Recognition of the hydrogenase maturation factor HypC by a nanobody

The target, HypC, had the sequence: MCLGIPGRIVKIDDADKRLATVDVSGVKRQVNVACIIDDDNPIETCVGEWVLVHVGFAMSRIDEAEAAETLRILHELGEAQAEMEAMRASGLQ

The starting binder, a nanobody of 117 residues, had the sequence: QVQLVESGGGLVQSGDSLRLSCTASGRGFEDYLLGWYRQAPGKRRELVADILLPEHIKYADSVKGRFTISRDNTKDTVYLQMNSLKPEDTAVYYCNAQPGFTPDDYWGKGTQVTVSS

Computed backbone of the complex, before any changes:
Amino acid sequence: MCLGIPGRIVKIDDADKRLATVDVSGVKRQVNVACIIDDDNPIETCVGEWVLVHVGFAMSRIDEAEAAETLRILHELGEAQAEMEAMRASGLQ
Amino acid sequence: QVQLVESGGGLVQSGDSLRLSCTASGRGFEDYLLGWYRQAPGKRRELVADILLPEHIKYADSVKGRFTISRDNTKDTVYLQMNSLKPEDTAVYYCNAQPGFTPDDYWGKGTQVTVSS
Repeated sequence: MCLGIPGRIVKIDDADKRLATVDVSGVKRQVNVACIIDDDNPIETCVGEWVLVHVGFAMSRIDEAEAAETLRILHELGEAQAEMEAMRASGLQ
Repeated sequence: QVQLVESGGGLVQSGDSLRLSCTASGRGFEDYLLGWYRQAPGKRRELVADILLPEHIKYADSVKGRFTISRDNTKDTVYLQMNSLKPEDTAVYYCNAQPGFTPDDYWGKGTQVTVSS
């Protein structure tokens, strides 16, 4: 069971493919937002939102306090570094 | 590389049920967003349902309450249970698998579902 890494959605890249750019502690990565959008929460509502990112998907929306607490916990466990390094490698510079 | 094979389509009457299956060969499915899309003649392909985790399931409004998507990662298979079928559900149904780290996805060749009135 893996923890998600908090990130903030900064822009929509492709609405048809449901792709957005997320800022994860200064590292920007393209993620799929399909899990957090629906008819009541269209993709435009995502910009500026905090999300948990796992395996390239935005898994859930979280508030800023939840994001800060999760980042604190992940830093203590070392998992944030490992996940960010995987995200950097998949992005290829 | 993932190859997707759909099965379970056919000709049924209005009100009937049908269960579609889609099985991956090659790599496993565990981290893929799996979905069913459909395309009726003269219409655009539309999302019917997708699933990542049990709490991340979405349905098109037109099928909500009648269709159920599920997945079995031990069999690398995604299912679409279609109940209370209507003539409007007539389409070719396609399986789709999206990895999270790349924009490319995989498509099956489709299975025909025809619902007669």

The site on HypC comprised strand residues R18, L19, R29 to N32, H54, F57 and M59, helical residues K17, A34 and C35, and loop residues I37, V55 and G56. Numbering is sequential along each chain and follows no antibody scheme. All structures and outcomes described here were computed, and none was measured in an assay.

The first trial introduced P103S into the binder's CDR3. The starting design had no reliable placement on HypC, so the proline had no assignable contacts. The predicted effect on binding was null, and the mutation was set aside. The serine found no consistent partner on the target.

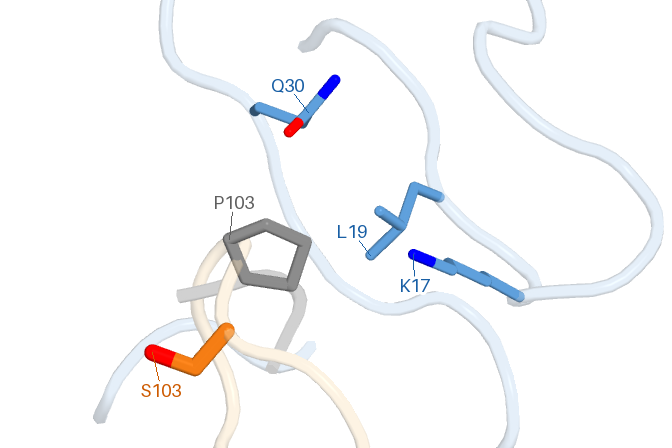
P103S near target K17, L19 and Q30, with the old side chain in gray, the new one in orange and target residues in blue. These views use one predicted model apiece and draw its polar contacts as dashes; the text counts only contacts that most of the models share.

The next trial made D50G in CDR2, where the aspartate likewise had no assignable contacts. Carrying D50G, the binder was predicted to bind less well than the starting design. Its placement remained uncertain, leaving no contacts to explain the loss.

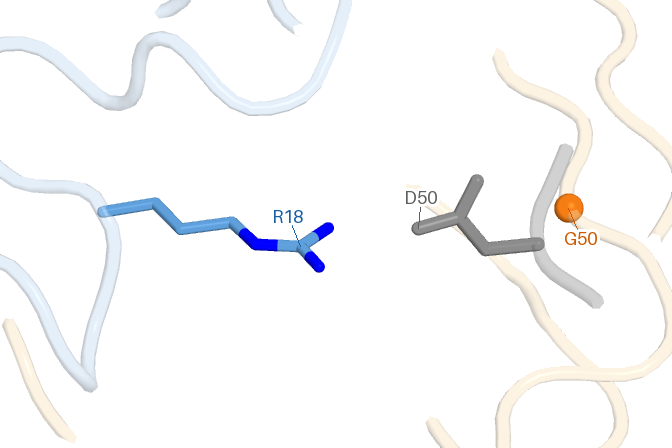
D50G near target R18.

H56N changed another CDR2 residue whose partners were undefined. In its presence, modeled binding appeared enhanced, and this became the best design so far. The asparagine packed against target C35 and hydrogen-bonded to the backbone of target M59. A compact amide probably suited this approach to the main chain better than an imidazole ring.

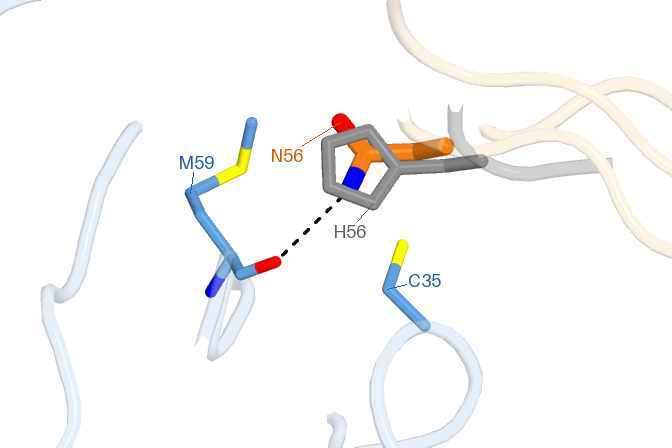
H56N with target C35 and M59.

D31R/Q98E altered two loops together. Binder D31, in CDR1, had rested against target V55, while Q98, in CDR3, had hydrogen-bonded to target R18 and N32. Modeling suggested that the binder retained its affinity, and the pair was not adopted. The arginine still lay against V55, and the glutamate kept the bond to N32 while forming a salt bridge with R18. Turning an existing polar contact into a charged one brought no evident benefit in this combination.

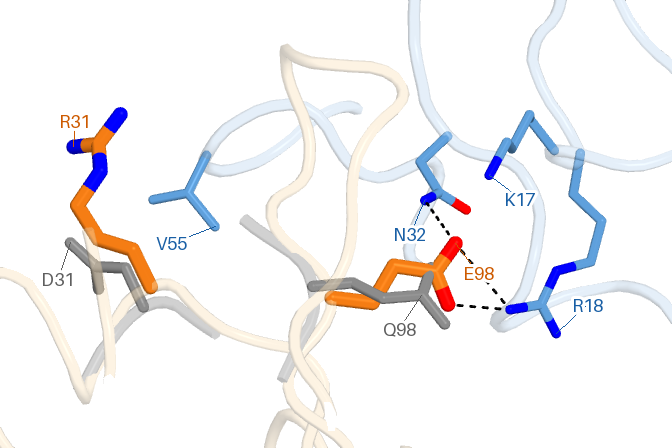
D31R/Q98E with target K17, R18, N32 and V55.

L52A shortened a CDR2 leucine that packed against target C35 and F57. For L52A, predicted binding was much lower. The binder no longer settled into a credible position. Leucine presumably supplied nonpolar bulk against the cysteine and the aromatic ring that a lone methyl group could not replace.

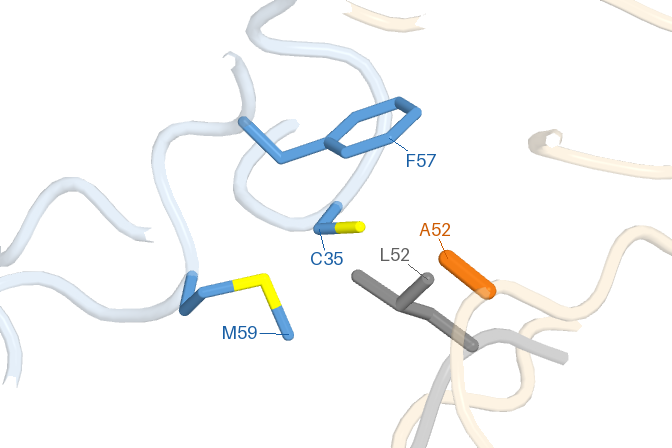
L52A with target C35, F57 and M59.

D31N removed the charge from the binder aspartate beside target V55. The variant showed essentially unchanged binding in the model and was not kept. Asparagine lay against V55 just as aspartate and arginine had, suggesting that this contact was indifferent to charge.

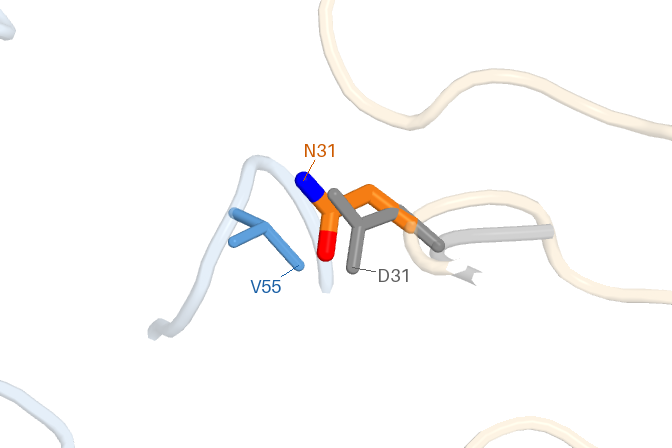
D31N with target V55.

G100D added a side chain to a CDR3 glycine that grazed target V55, G56 and F57. The computed effect on binding was strongly unfavorable. No dependable binding mode remained. The glycine may have occupied a space too tight for a side chain, or adopted a backbone conformation difficult for other residues.

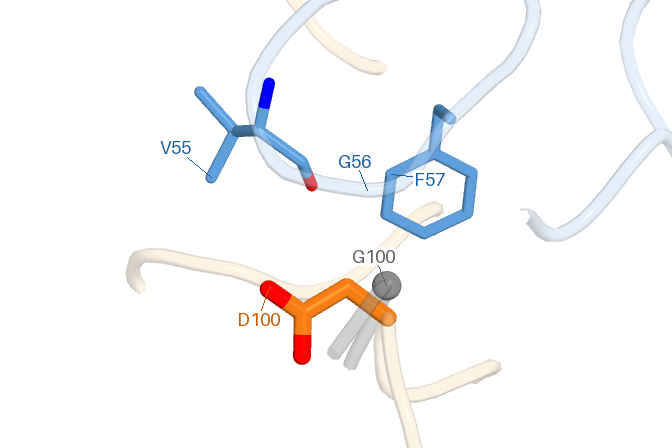
G100D with target V55, G56 and F57.

P99T/P103S replaced both prolines of CDR3. Binder P99 had made slight contact with target F57, and P103 with target K17 and L19. Carrying both mutations, the binder was greatly improved in predicted binding and became the best design so far. T99 formed a backbone hydrogen bond with target N32, while S103 bonded to the backbone of K17 and packed against K17, L19 and N32. Elsewhere, binder T102 gained a backbone hydrogen bond to K17, and binder L33 came to rest on target C35.

Proline lacks an amide hydrogen and restricts the main chain, so the two replacements plausibly let the loop fit against the target and bond through its backbone. Neither can take sole credit: P99T was never tried alone, and P103S had been neutral only in a design without N56 or a settled position.

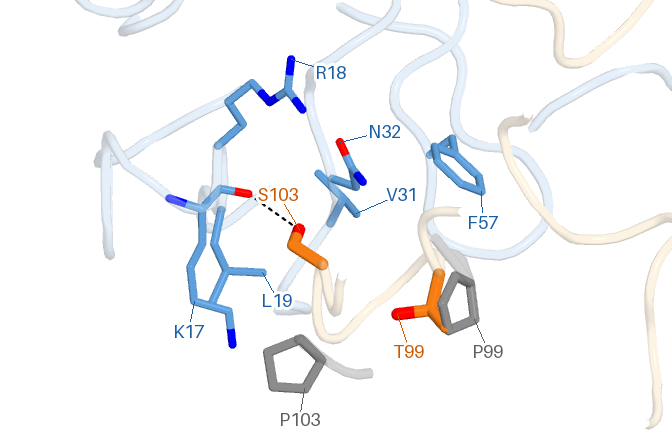
P99T/P103S with target K17, R18, L19, V31, N32 and F57.

S103D placed a carboxylate where the binder's serine had bonded to the target K17 backbone and packed against K17, L19 and N32. In its presence, modeled binding appeared sharply diminished. The aspartate did form a salt bridge with K17, and binder Y37 gained a hydrogen bond to target R18. However, the serine's backbone bond and its contacts with L19 and N32 disappeared, as did the T102 hydrogen bond and a salt bridge from binder D104, both to K17. The new charge apparently competed for a lysine that already had a partner and disturbed the surrounding network.

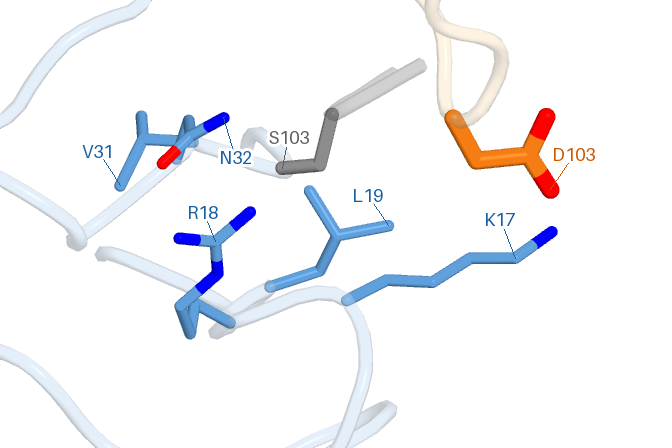
S103D with target K17, R18, L19, V31 and N32.

Y32L exchanged a CDR1 tyrosine that only brushed target F57. Modeling suggested that the binder gained affinity, and the mutation joined H56N, P99T and P103S in the best design so far. The leucine touched F57 just as lightly, so the contacts did not account for the gain.

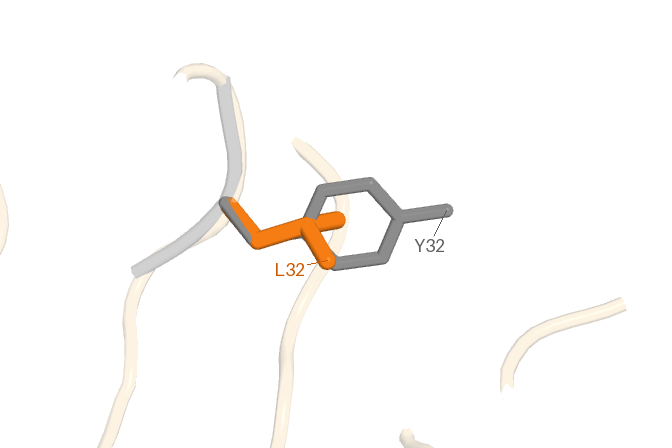
Y32L, with no target residue close enough to be drawn.

D50Q/F101N paired a change at binder D50, which had no persistent target contact, with one at F101 in CDR3, which packed against target R29, V55 and G56. For the pair, predicted binding was steady, and neither mutation was retained. The glutamine grazed target A34 and C35, N101 made a backbone-to-backbone hydrogen bond with G56, and binder K58 bonded to the backbone of target I37. These polar contacts may have offset the lost aromatic packing.

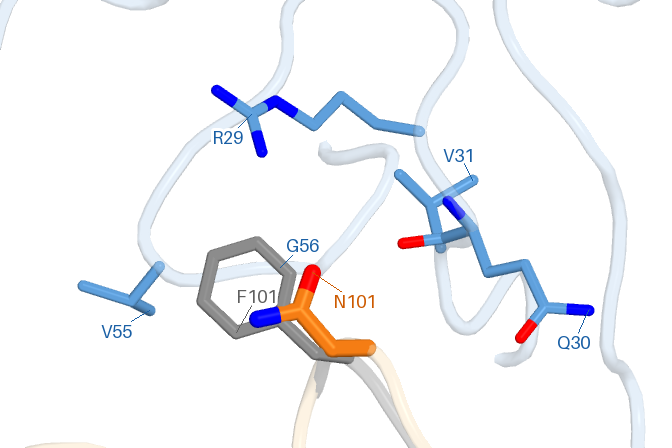
F101N with target R29, Q30, V31, V55 and G56.

L53N/G100Y changed a CDR2 leucine that lay against target H54, along with the glycine that now skirted target N32, V55, G56 and F57. The variant showed far poorer predicted binding. It had no reliable placement on the target. A tyrosine ring would be hard to accommodate if position 100 was cramped, although the loss of leucine packing could also have contributed.

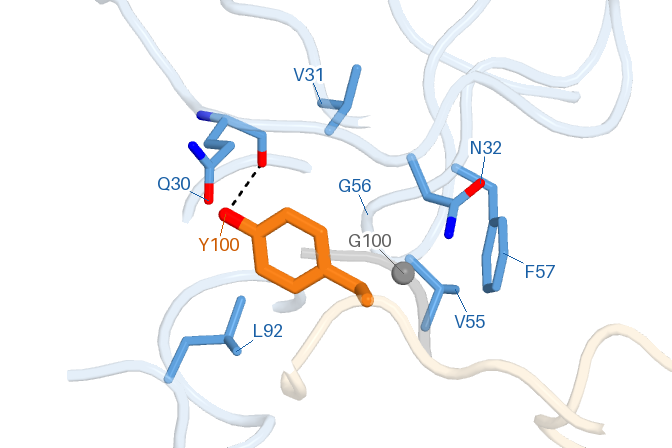
G100Y with target Q30, V31, N32, V55, G56, F57 and L92.

D31Y/G100A put a ring at the binder position beside target V55 and a methyl group on the same glycine, close to target N32 and V55 to F57. The computed effect was strongly unfavorable. Again no convincing complex formed. Position 31 had tolerated other residues, whereas every variant lacking G100 had fared badly, so even alanine may have been too much there. The tyrosine was not tested separately and could have shared responsibility.

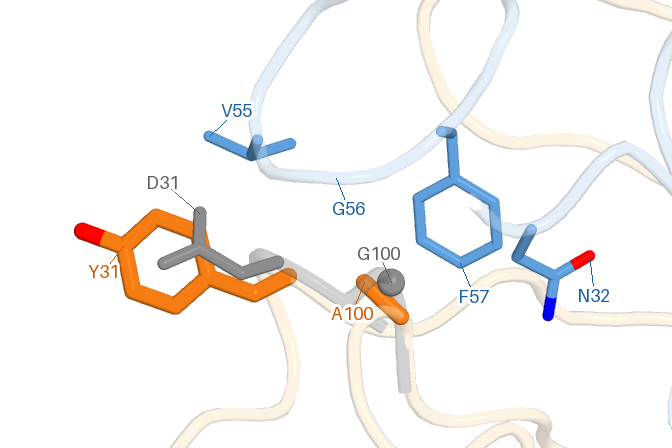
D31Y/G100A with target N32, V55, G56 and F57.

D50Q was then tried alone, replacing the binder aspartate that had no lasting partner on HypC. Carrying D50Q, the binder was about unchanged in predicted binding, and D50 stayed. The light contacts with target A34 and C35 returned, as did the bond from binder K58 to target I37, evidently adding little. By comparison, F101N in the earlier pair was probably close to neutral as well.

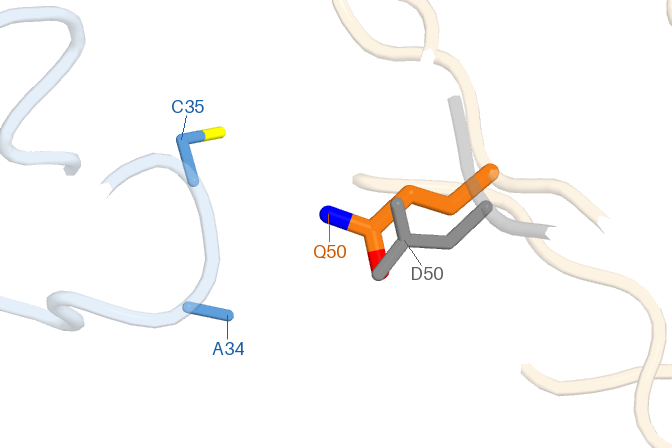
D50Q with target A34 and C35.

L52E/Q98G altered the binder leucine packed on target C35 and F57 and the glutamine bonded to target R18 and N32. In the presence of both mutations, modeled binding appeared greatly diminished. The binder lost its defined position. Glutamate would bring a charge against a nonpolar patch, and glycine would remove a hydrogen-bonding side chain. The result agreed with the sensitivity seen for L52A but did not separate the two effects.

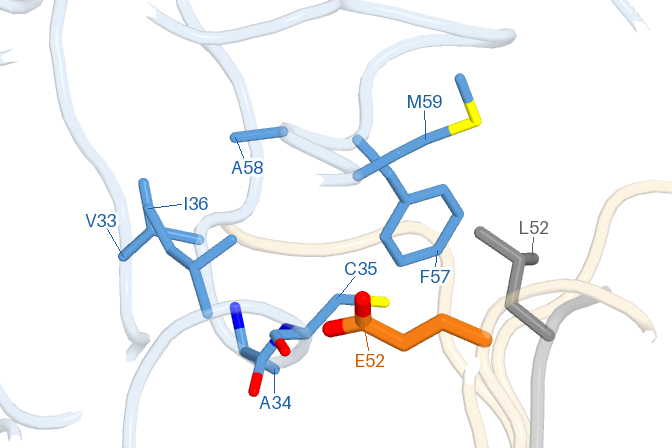
L52E, laid onto the earlier design's pose, with target A34, C35, I36, F57 and M59.

T102W enlarged a CDR3 residue that held target K17 through a backbone hydrogen bond. Modeling suggested that the binder lost affinity. That bond survived, but the salt bridge between binder D104 and K17 did not. The bulky indole may have shifted the loop enough to separate the charges.

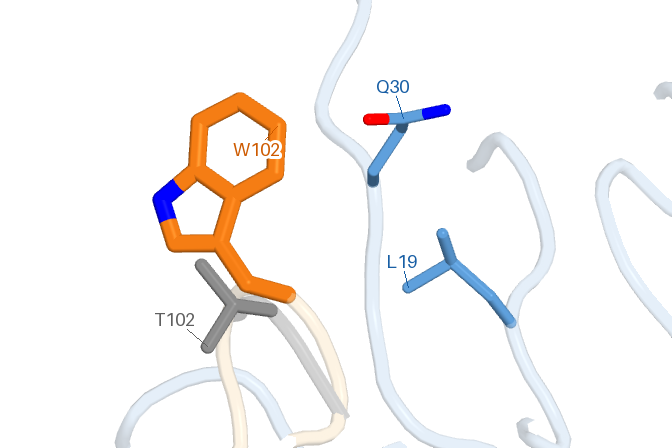
T102W near target L19 and Q30.

D104K reversed the charge of the CDR3 aspartate paired with target K17. For D104K, predicted binding was lower. The lysine found no stable partner, and binder T102 lost its bond to K17, although S103 gained one to target N32. Replacing attraction with repulsion probably loosened this part of the loop.

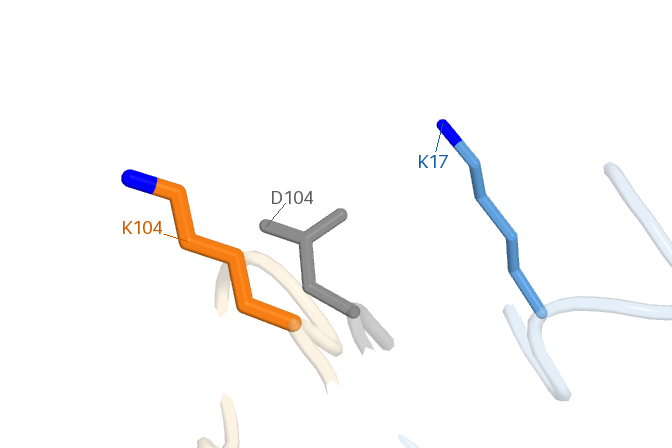
D104K with target K17.

The best design overall carried Y32L/H56N/P99T/P103S. It had a confidently modeled interface and was predicted to bind far better than the starting nanobody.

Its sequence was: QVQLVESGGGLVQSGDSLRLSCTASGRGFEDLLLGWYRQAPGKRRELVADILLPENIKYADSVKGRFTISRDNTKDTVYLQMNSLKPEDTAVYYCNAQTGFTSDDYWGKGTQVTVSS

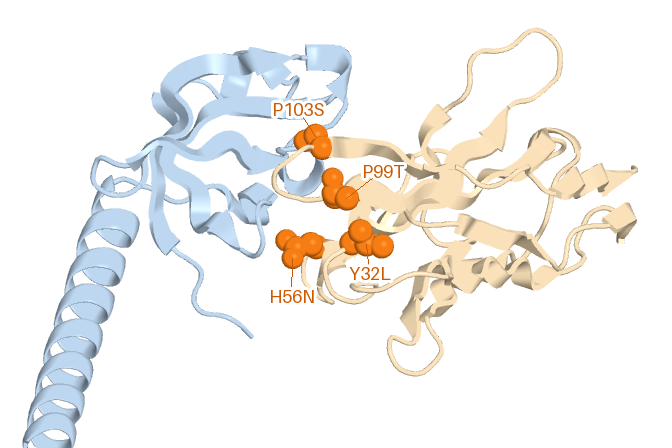
The final complex, with the target in pale blue, the binder in pale orange and side chains that differ from the start as orange spheres.

Against HypC, the predictions favored nonpolar packing beside a network of polar and backbone contacts. On the nonpolar side, binder L33 and L52 covered target C35 and F57, and L53 lay against H54. Position 52 called for a hydrophobic side chain with the reach of leucine. Nearby, a small amide at binder position 56 bonded to the target M59 backbone, and binder K58 reached the backbone of A34. Leucine was preferred to tyrosine at position 32, for reasons the contacts left open.

On the polar side, the predictions favored a CDR3 with threonine and serine in place of the prolines at 99 and 103, glycine at 100 and a modest side chain at 102. Binder Q98 and T99 bonded to target N32, Q98 also to R18, and T102 and S103 to K17. The acidic D104 and D105 paired with target K17 and R18, respectively. Positions 31 and 101 allowed some latitude, and position 50 accepted glutamine, though not glycine in the starting design. The changes to avoid were a side chain at 100, a truncated leucine at 52, a large ring at 102, a competing acid at 103 and a positive charge at 104.